User: The target is a YpoC family protein from Sporosarcina.

Target sequence: MMSFHPSRENLESFQNDWIVLKGKLAIAFSEENQKKSDLMREAIGLYHSFISTFTRDVATSDDEGMDIRPLNAKERLRFIEEKMSGRFAFIQLDALFSEAMKKAASQLARIHR

Starting minibinder: SEELQIIIEPFQRALLLVMQEAEENGQESEEVEQAAENFARMQQALEDAMEEGDDEEELIELVEDLTEALIKLIRLARSQ

Model: All structures and binding effects here come from computation, and none has been measured.

User: Does the Leu16→Met + Met19→Trp variant still hold the target as well as before?

Model: No, it is predicted to hold less well. In the starting binder's first helix, Leu16 rests against the target's Glu75, Arg76, Phe79 and Gln92, and Met19 against Phe79 and Phe88. The variant has no reliable placement. Flexible methionine or bulky tryptophan may fit this patch poorly. The starting design remains the current lead.

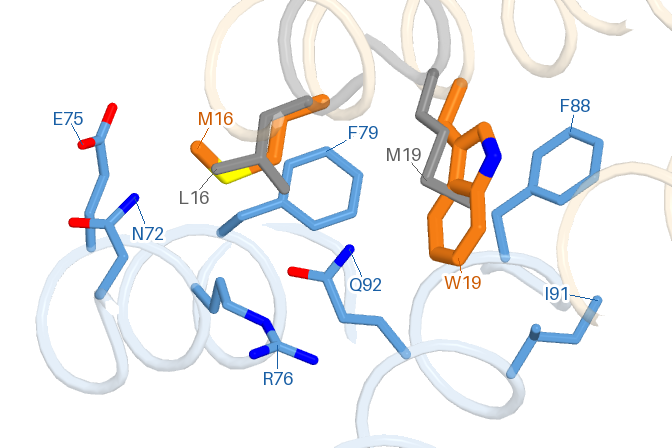
Leu16→Met + Met19→Trp near the target's Arg76, Phe79 and Phe88, with old side chains gray, new ones orange and target residues blue. Throughout, dashed lines are the polar contacts of just the one model drawn; a bond that most other predictions lack is treated as absent in the text.

User: Val32→Leu: good idea or bad idea for binding?

Model: Good idea; predicted affinity rises. Both side chains touch the target's Phe88 from the binder's second helix, but leucine reaches farther and suits a helix better, which may explain the gain. It is kept, although binder Glu28 now lies near the target's like-charged Glu32.

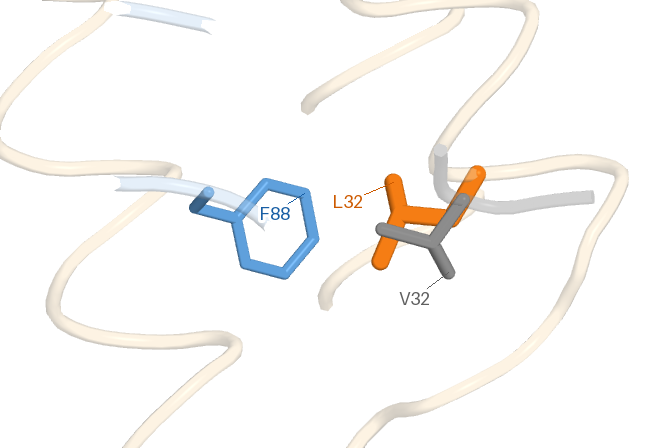
Val32→Leu beside the target's Phe88.

User: Does Leu15→Lys + Gln43→Gly hold on more tightly?

Model: Seemingly not; its modelled grip loosens sharply. Leu15 only grazes the target's Gln92, and Gln43 its Arg76 and Glu99, yet the variant cannot be placed with confidence. A new charge or a helix-weakening glycine might disturb the binder's own fold. Both are dropped.

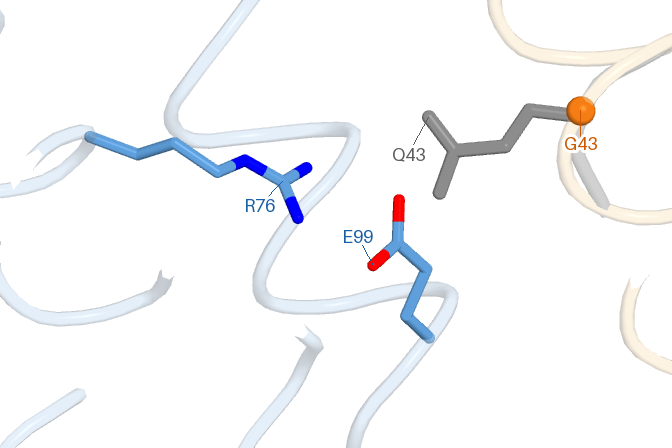
Gln43→Gly overlaid on the earlier design's pose, near the target's Arg76 and Glu99.

User: True or false: relative to the current lead, Leu16→Glu + Glu37→Asp would favor binding.

Model: False; it is predicted to disfavor binding strongly, leaving no dependable pose. Glutamate would put a charge where Leu16 meets the target's Phe79 and acidic Glu75. Aspartate would shorten the side chain that touches the target's Ile91. Either could hurt, and neither is kept.

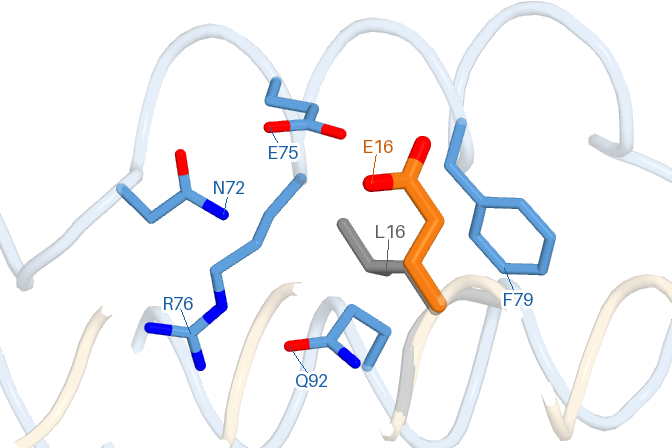
Leu16→Glu laid onto the earlier design's pose, by the target's Glu75, Arg76 and Phe79.

User: Does Leu16→Phe + Asp48→Glu hold on as well as the current lead?

Model: No, far less well in the prediction, and its position is uncertain. Glutamate keeps the charge that pairs Asp48 with the target's Lys102, so I suspect the rigid ring replacing Leu16, though this pair cannot establish that. The lead is unchanged.

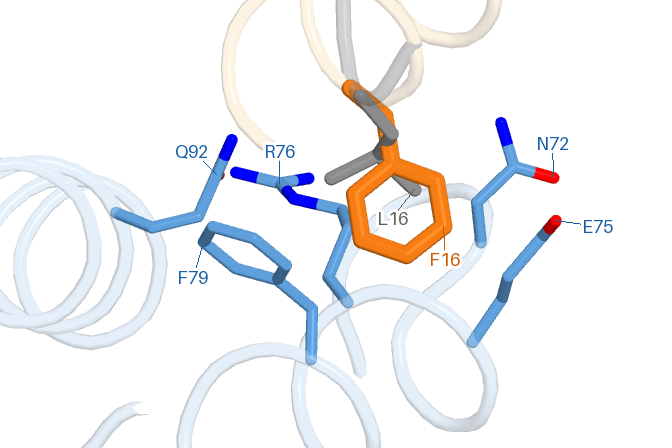
Leu16→Phe with the target's Glu75, Arg76 and Phe79.

User: Is Gln5→Arg + Glu37→Ile a good idea for binding?

Model: Yes, computed affinity rises, and both edits carry forward. Arg5 gives up glutamine's contact with the target's Leu71. Ile37 meets the target's Ile91 as glutamate did, but matches one hydrocarbon with another, a plausible source of the gain. Binder Glu23 also picks up a hydrogen bond to the target's backbone at Arg87.

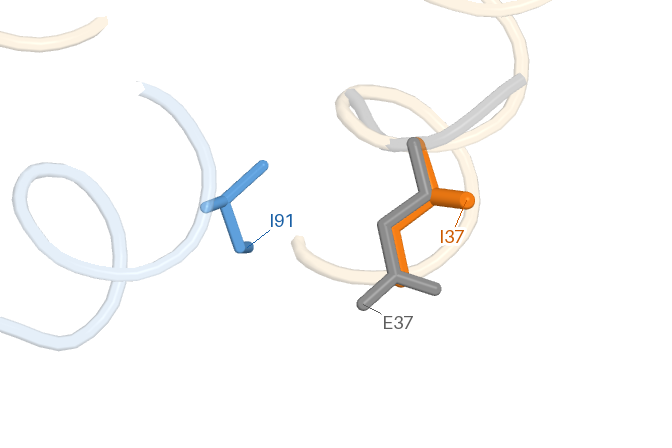
Glu37→Ile against the target's Ile91.

User: Does Glu28→Leu + Leu32→Met grip more tightly?

Model: Seemingly not; the predicted grip loosens, so the lead stays. In the binder's loop, Leu28 removes the like-charge pairing with the target's Glu32 and reaches its Phe88, which Met32 also still touches. Binder Leu16 gains contact with the target's Gln92. These contacts look favorable and do not explain the loss.

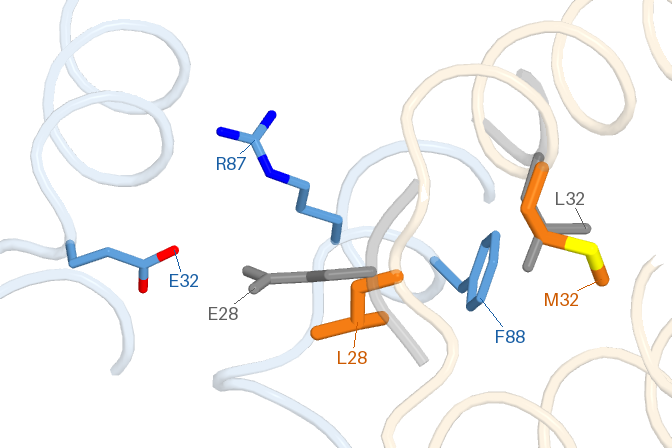
Glu28→Leu + Leu32→Met around the target's Glu32, Arg87 and Phe88.

User: True or false: Gln12→Met + Glu28→Asp + Leu32→Ala would favor binding.

Model: False; binding is expected to suffer badly, and no trustworthy pose emerges. Methionine cannot replace Gln12's hydrogen bond to the target's Arg76, Asp28 keeps the negative charge that sits near its Glu32, and alanine offers Phe88 much less surface than leucine. The blame cannot be divided, and the set is discarded.

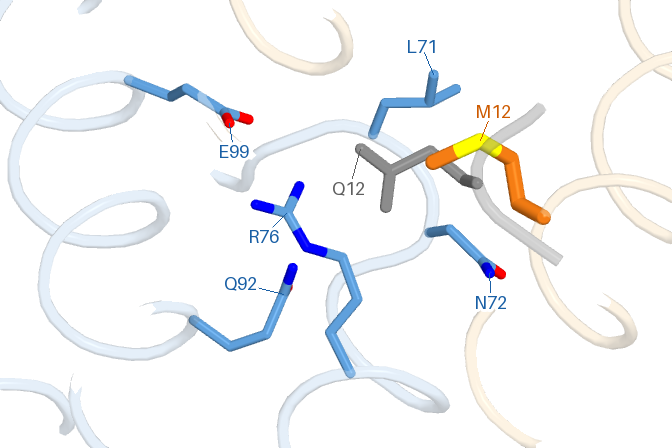
Gln12→Met near the target's Asn72 and Arg76.

User: Does Glu23→Asp + Glu33→Lys + Glu51→Asp keep its hold on the target?

Model: No, its predicted hold is much weaker, with no clear placement. Binder Glu23 hydrogen-bonds to the target's backbone at Arg87 and Phe88, which shorter aspartate may not reach. Lys33 would turn a salt bridge with Arg87 into a meeting of positive charges. Glu51 only brushes the target's Lys103, so that edit probably matters less. None is kept.

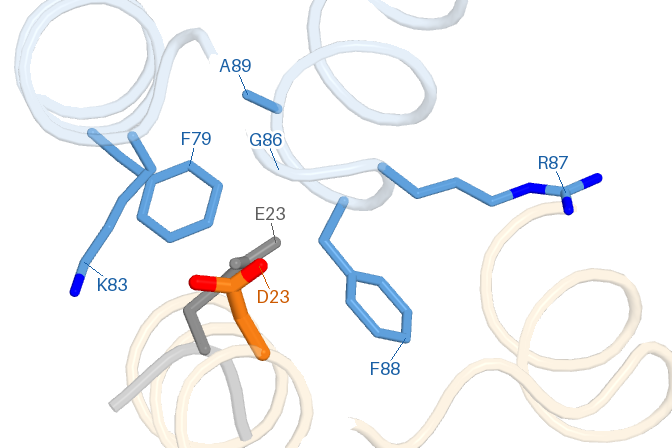
Glu23→Asp beside the target's Lys83, Gly86, Arg87 and Phe88.

User: Gln12→Met + Gln20→Arg + Ile60→Asp: good or bad for binding?

Model: Good; modelled affinity rises, making this the current lead. Met12 loses the hydrogen bond to the target's Arg76 but lies against both Arg76 and Asn72, so methionine can be accommodated here. Arg20 keeps glutamine's contact with the target's Phe79 and adds a salt bridge to Glu82, which may help. Position 60, in the third helix, has no lasting target contact before or after.

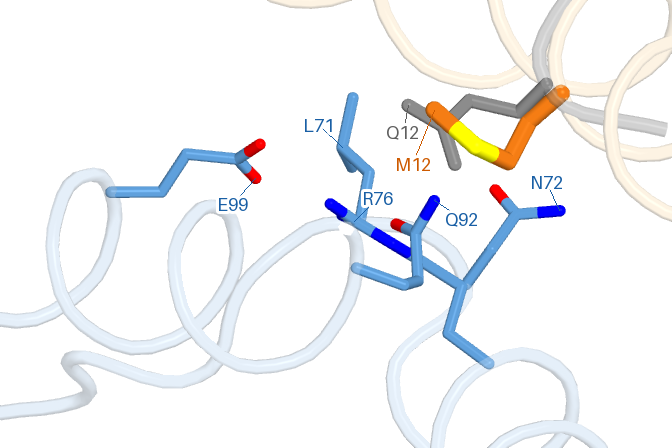
Gln12→Met with the target's Leu71, Asn72 and Arg76.

User: Does Glu9→Ser + Glu47→Asp hold on more tightly?

Model: Seemingly not; the computed grip is far looser. Ser9 trades packing against the target's Asn72 for a hydrogen bond. Asp47, like glutamate, pairs with the target's Lys103 while sitting near its acidic Glu99. Binder Glu23 loses its packing against Phe88, but the contacts hardly account for so large a drop. The lead stands.

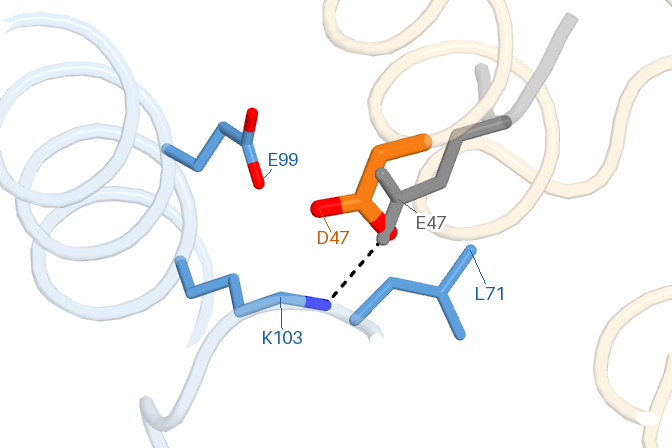
Glu47→Asp near the target's Glu99 and Lys103.

User: True or false: Ile8→Gln + Glu24→Arg would improve binding.

Model: False; it is predicted to weaken binding greatly. Gln8 still touches the target's Leu71, but is a polar partner for a greasy side chain. Arg24 forfeits glutamate's salt bridge with the target's Lys83, and binder Glu51 loses its bridge to Lys103. Any of these may contribute, and both edits are dropped.

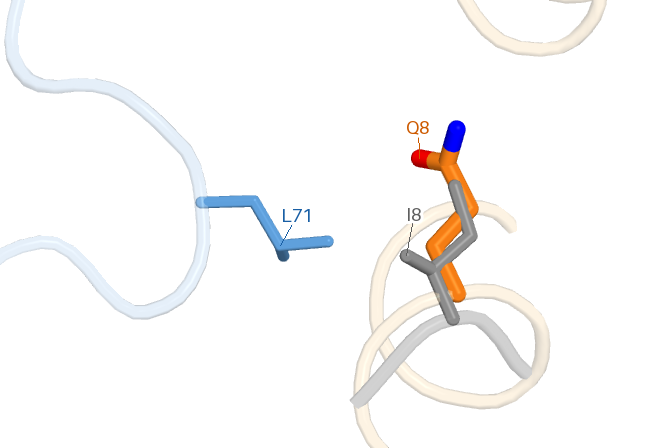
Ile8→Gln beside the target's Leu71.

User: Does Gln44→Leu still hold on as well?

Model: Yes, about as well in the prediction. Gln44 hydrogen-bonds to the target's Ser98 and touches Glu99, while leucine lies against Glu99 and Lys102. Binder Gln43 also gains a hydrogen bond to Glu99. The gains and the loss may cancel, and the lead keeps glutamine.

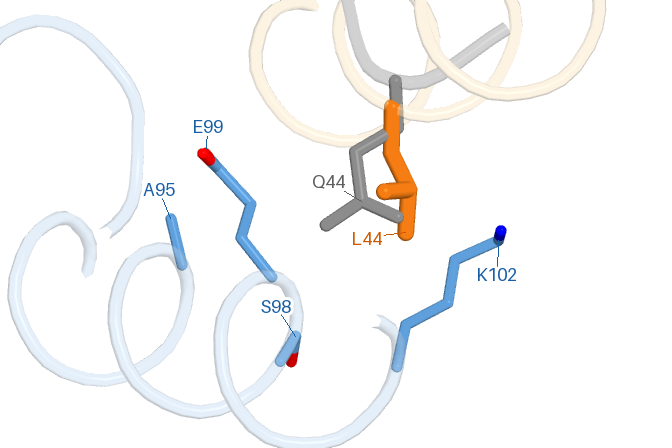
Gln44→Leu among the target's Ser98, Glu99 and Lys102.

User: And Leu16→Tyr, good idea or bad?

Model: Bad idea; predicted binding drops steeply, and the pose becomes unreliable. This edit stands alone, so the loss belongs to position 16. Together with the methionine, glutamate and phenylalanine variants, it suggests that the site formed by the target's Glu75, Arg76 and Phe79 prefers leucine's compact, branched, nonpolar shape. Leucine stays.

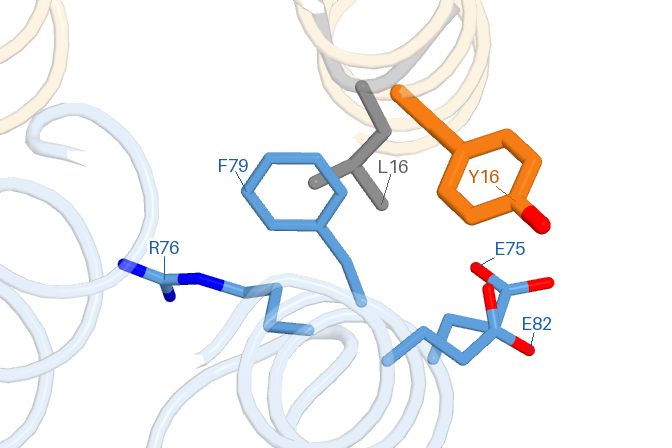
Leu16→Tyr superimposed on the earlier design's pose, with the target's Glu75, Arg76, Phe79 and Glu82.

User: Does Glu9→Leu + Glu51→Tyr tighten the hold?

Model: Seemingly not; the modelled grip stays similar. Leu9 touches the target's Asn72 as glutamate does. Tyr51 gives up the salt bridge to the target's Lys103 and only skims Arg110, while binder Met12 gains Leu71 and Gln43 a hydrogen bond to Glu99. The lost bridge seems replaceable, but the lead is unchanged.

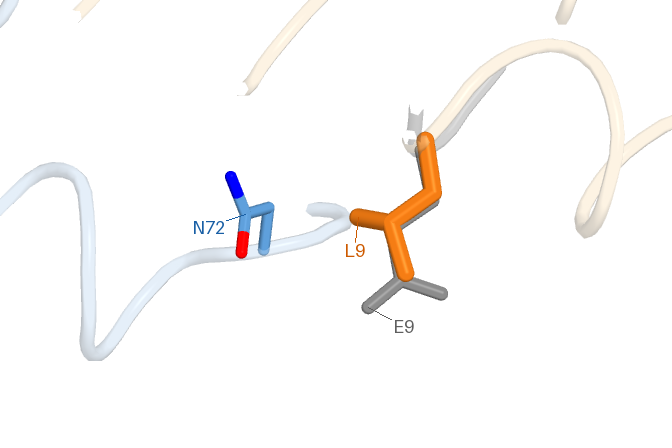
Glu9→Leu next to the target's Asn72.

User: True or false: Met19→Leu + Glu33→Gln would favor binding.

Model: True, according to the prediction, and both are kept. Leu19 meets the target's Phe79, Phe88 and Gln92, as methionine does, but with a less flexible side chain. Gln33 surrenders the salt bridge to the target's Arg87, keeps touching Arg87 and Ile91, and adds Phe88. Binder Glu28 now pairs with Arg87, and Glu23 reaches Phe79. Better packing around the two rings may explain the gain.

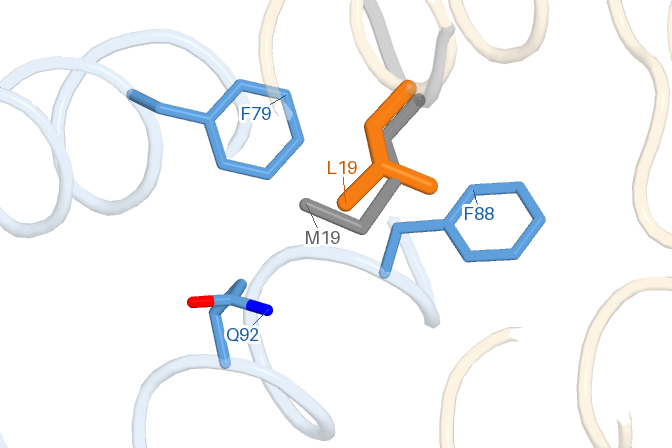
Met19→Leu with the target's Phe79, Phe88 and Gln92.

User: Which design comes out best, and what does this target want?

Model: That last variant, which has a confidently modelled interface and is predicted to bind far better than the start. It carries Gln5→Arg + Gln12→Met + Met19→Leu + Gln20→Arg + Val32→Leu + Glu33→Gln + Glu37→Ile + Ile60→Asp.

Final sequence: SEELRIIIEPFMRALLLVLREAEENGQESEELQQAAINFARMQQALEDAMEEGDDEEELDELVEDLTEALIKLIRLARSQ

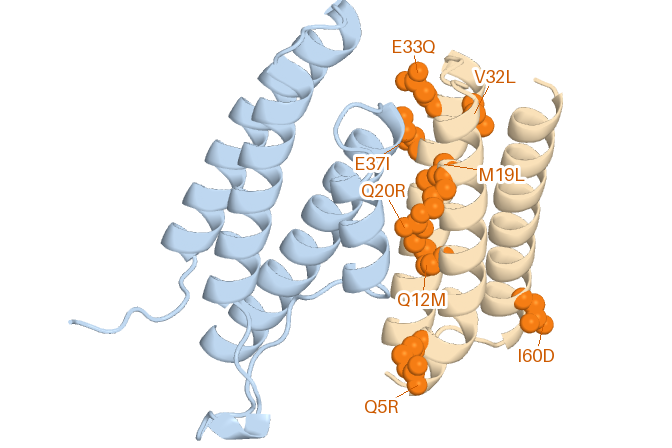
The final complex, with the target pale blue, the binder pale orange and side chains that differ from the start as orange spheres.

The predictions favor medium-sized nonpolar side chains over the target's Phe79, Phe88 and Ile91: leucine at binder positions 16, 19 and 32, and isoleucine at 37. Single edits support leucine at 16 and 32, while the other preferences are inferred from combinations. Binder Ile8 and Met12 extend the packing to the target's Leu71, Asn72 and Arg76.

Around that patch, the favored design uses binder Glu23 to reach the target's backbone at Phe88 and neutral Gln33 to lie against its Arg87. Binder Arg13 and Arg20 pair with the target's Glu75 and Glu82, and binder Glu28, Glu47 and Asp48 with its Arg87, Lys103 and Lys102. Positions 44 and 51 appear more forgiving.

The predictions argue most clearly against replacing Leu16, especially with an aromatic ring. More tentatively, they discourage tryptophan at 19, alanine at 32, glycine at 43, a polar residue at 8, shortening the glutamates at 23 or 47, and positive charges at 24 or 33, which face the target's Lys83 and Arg87.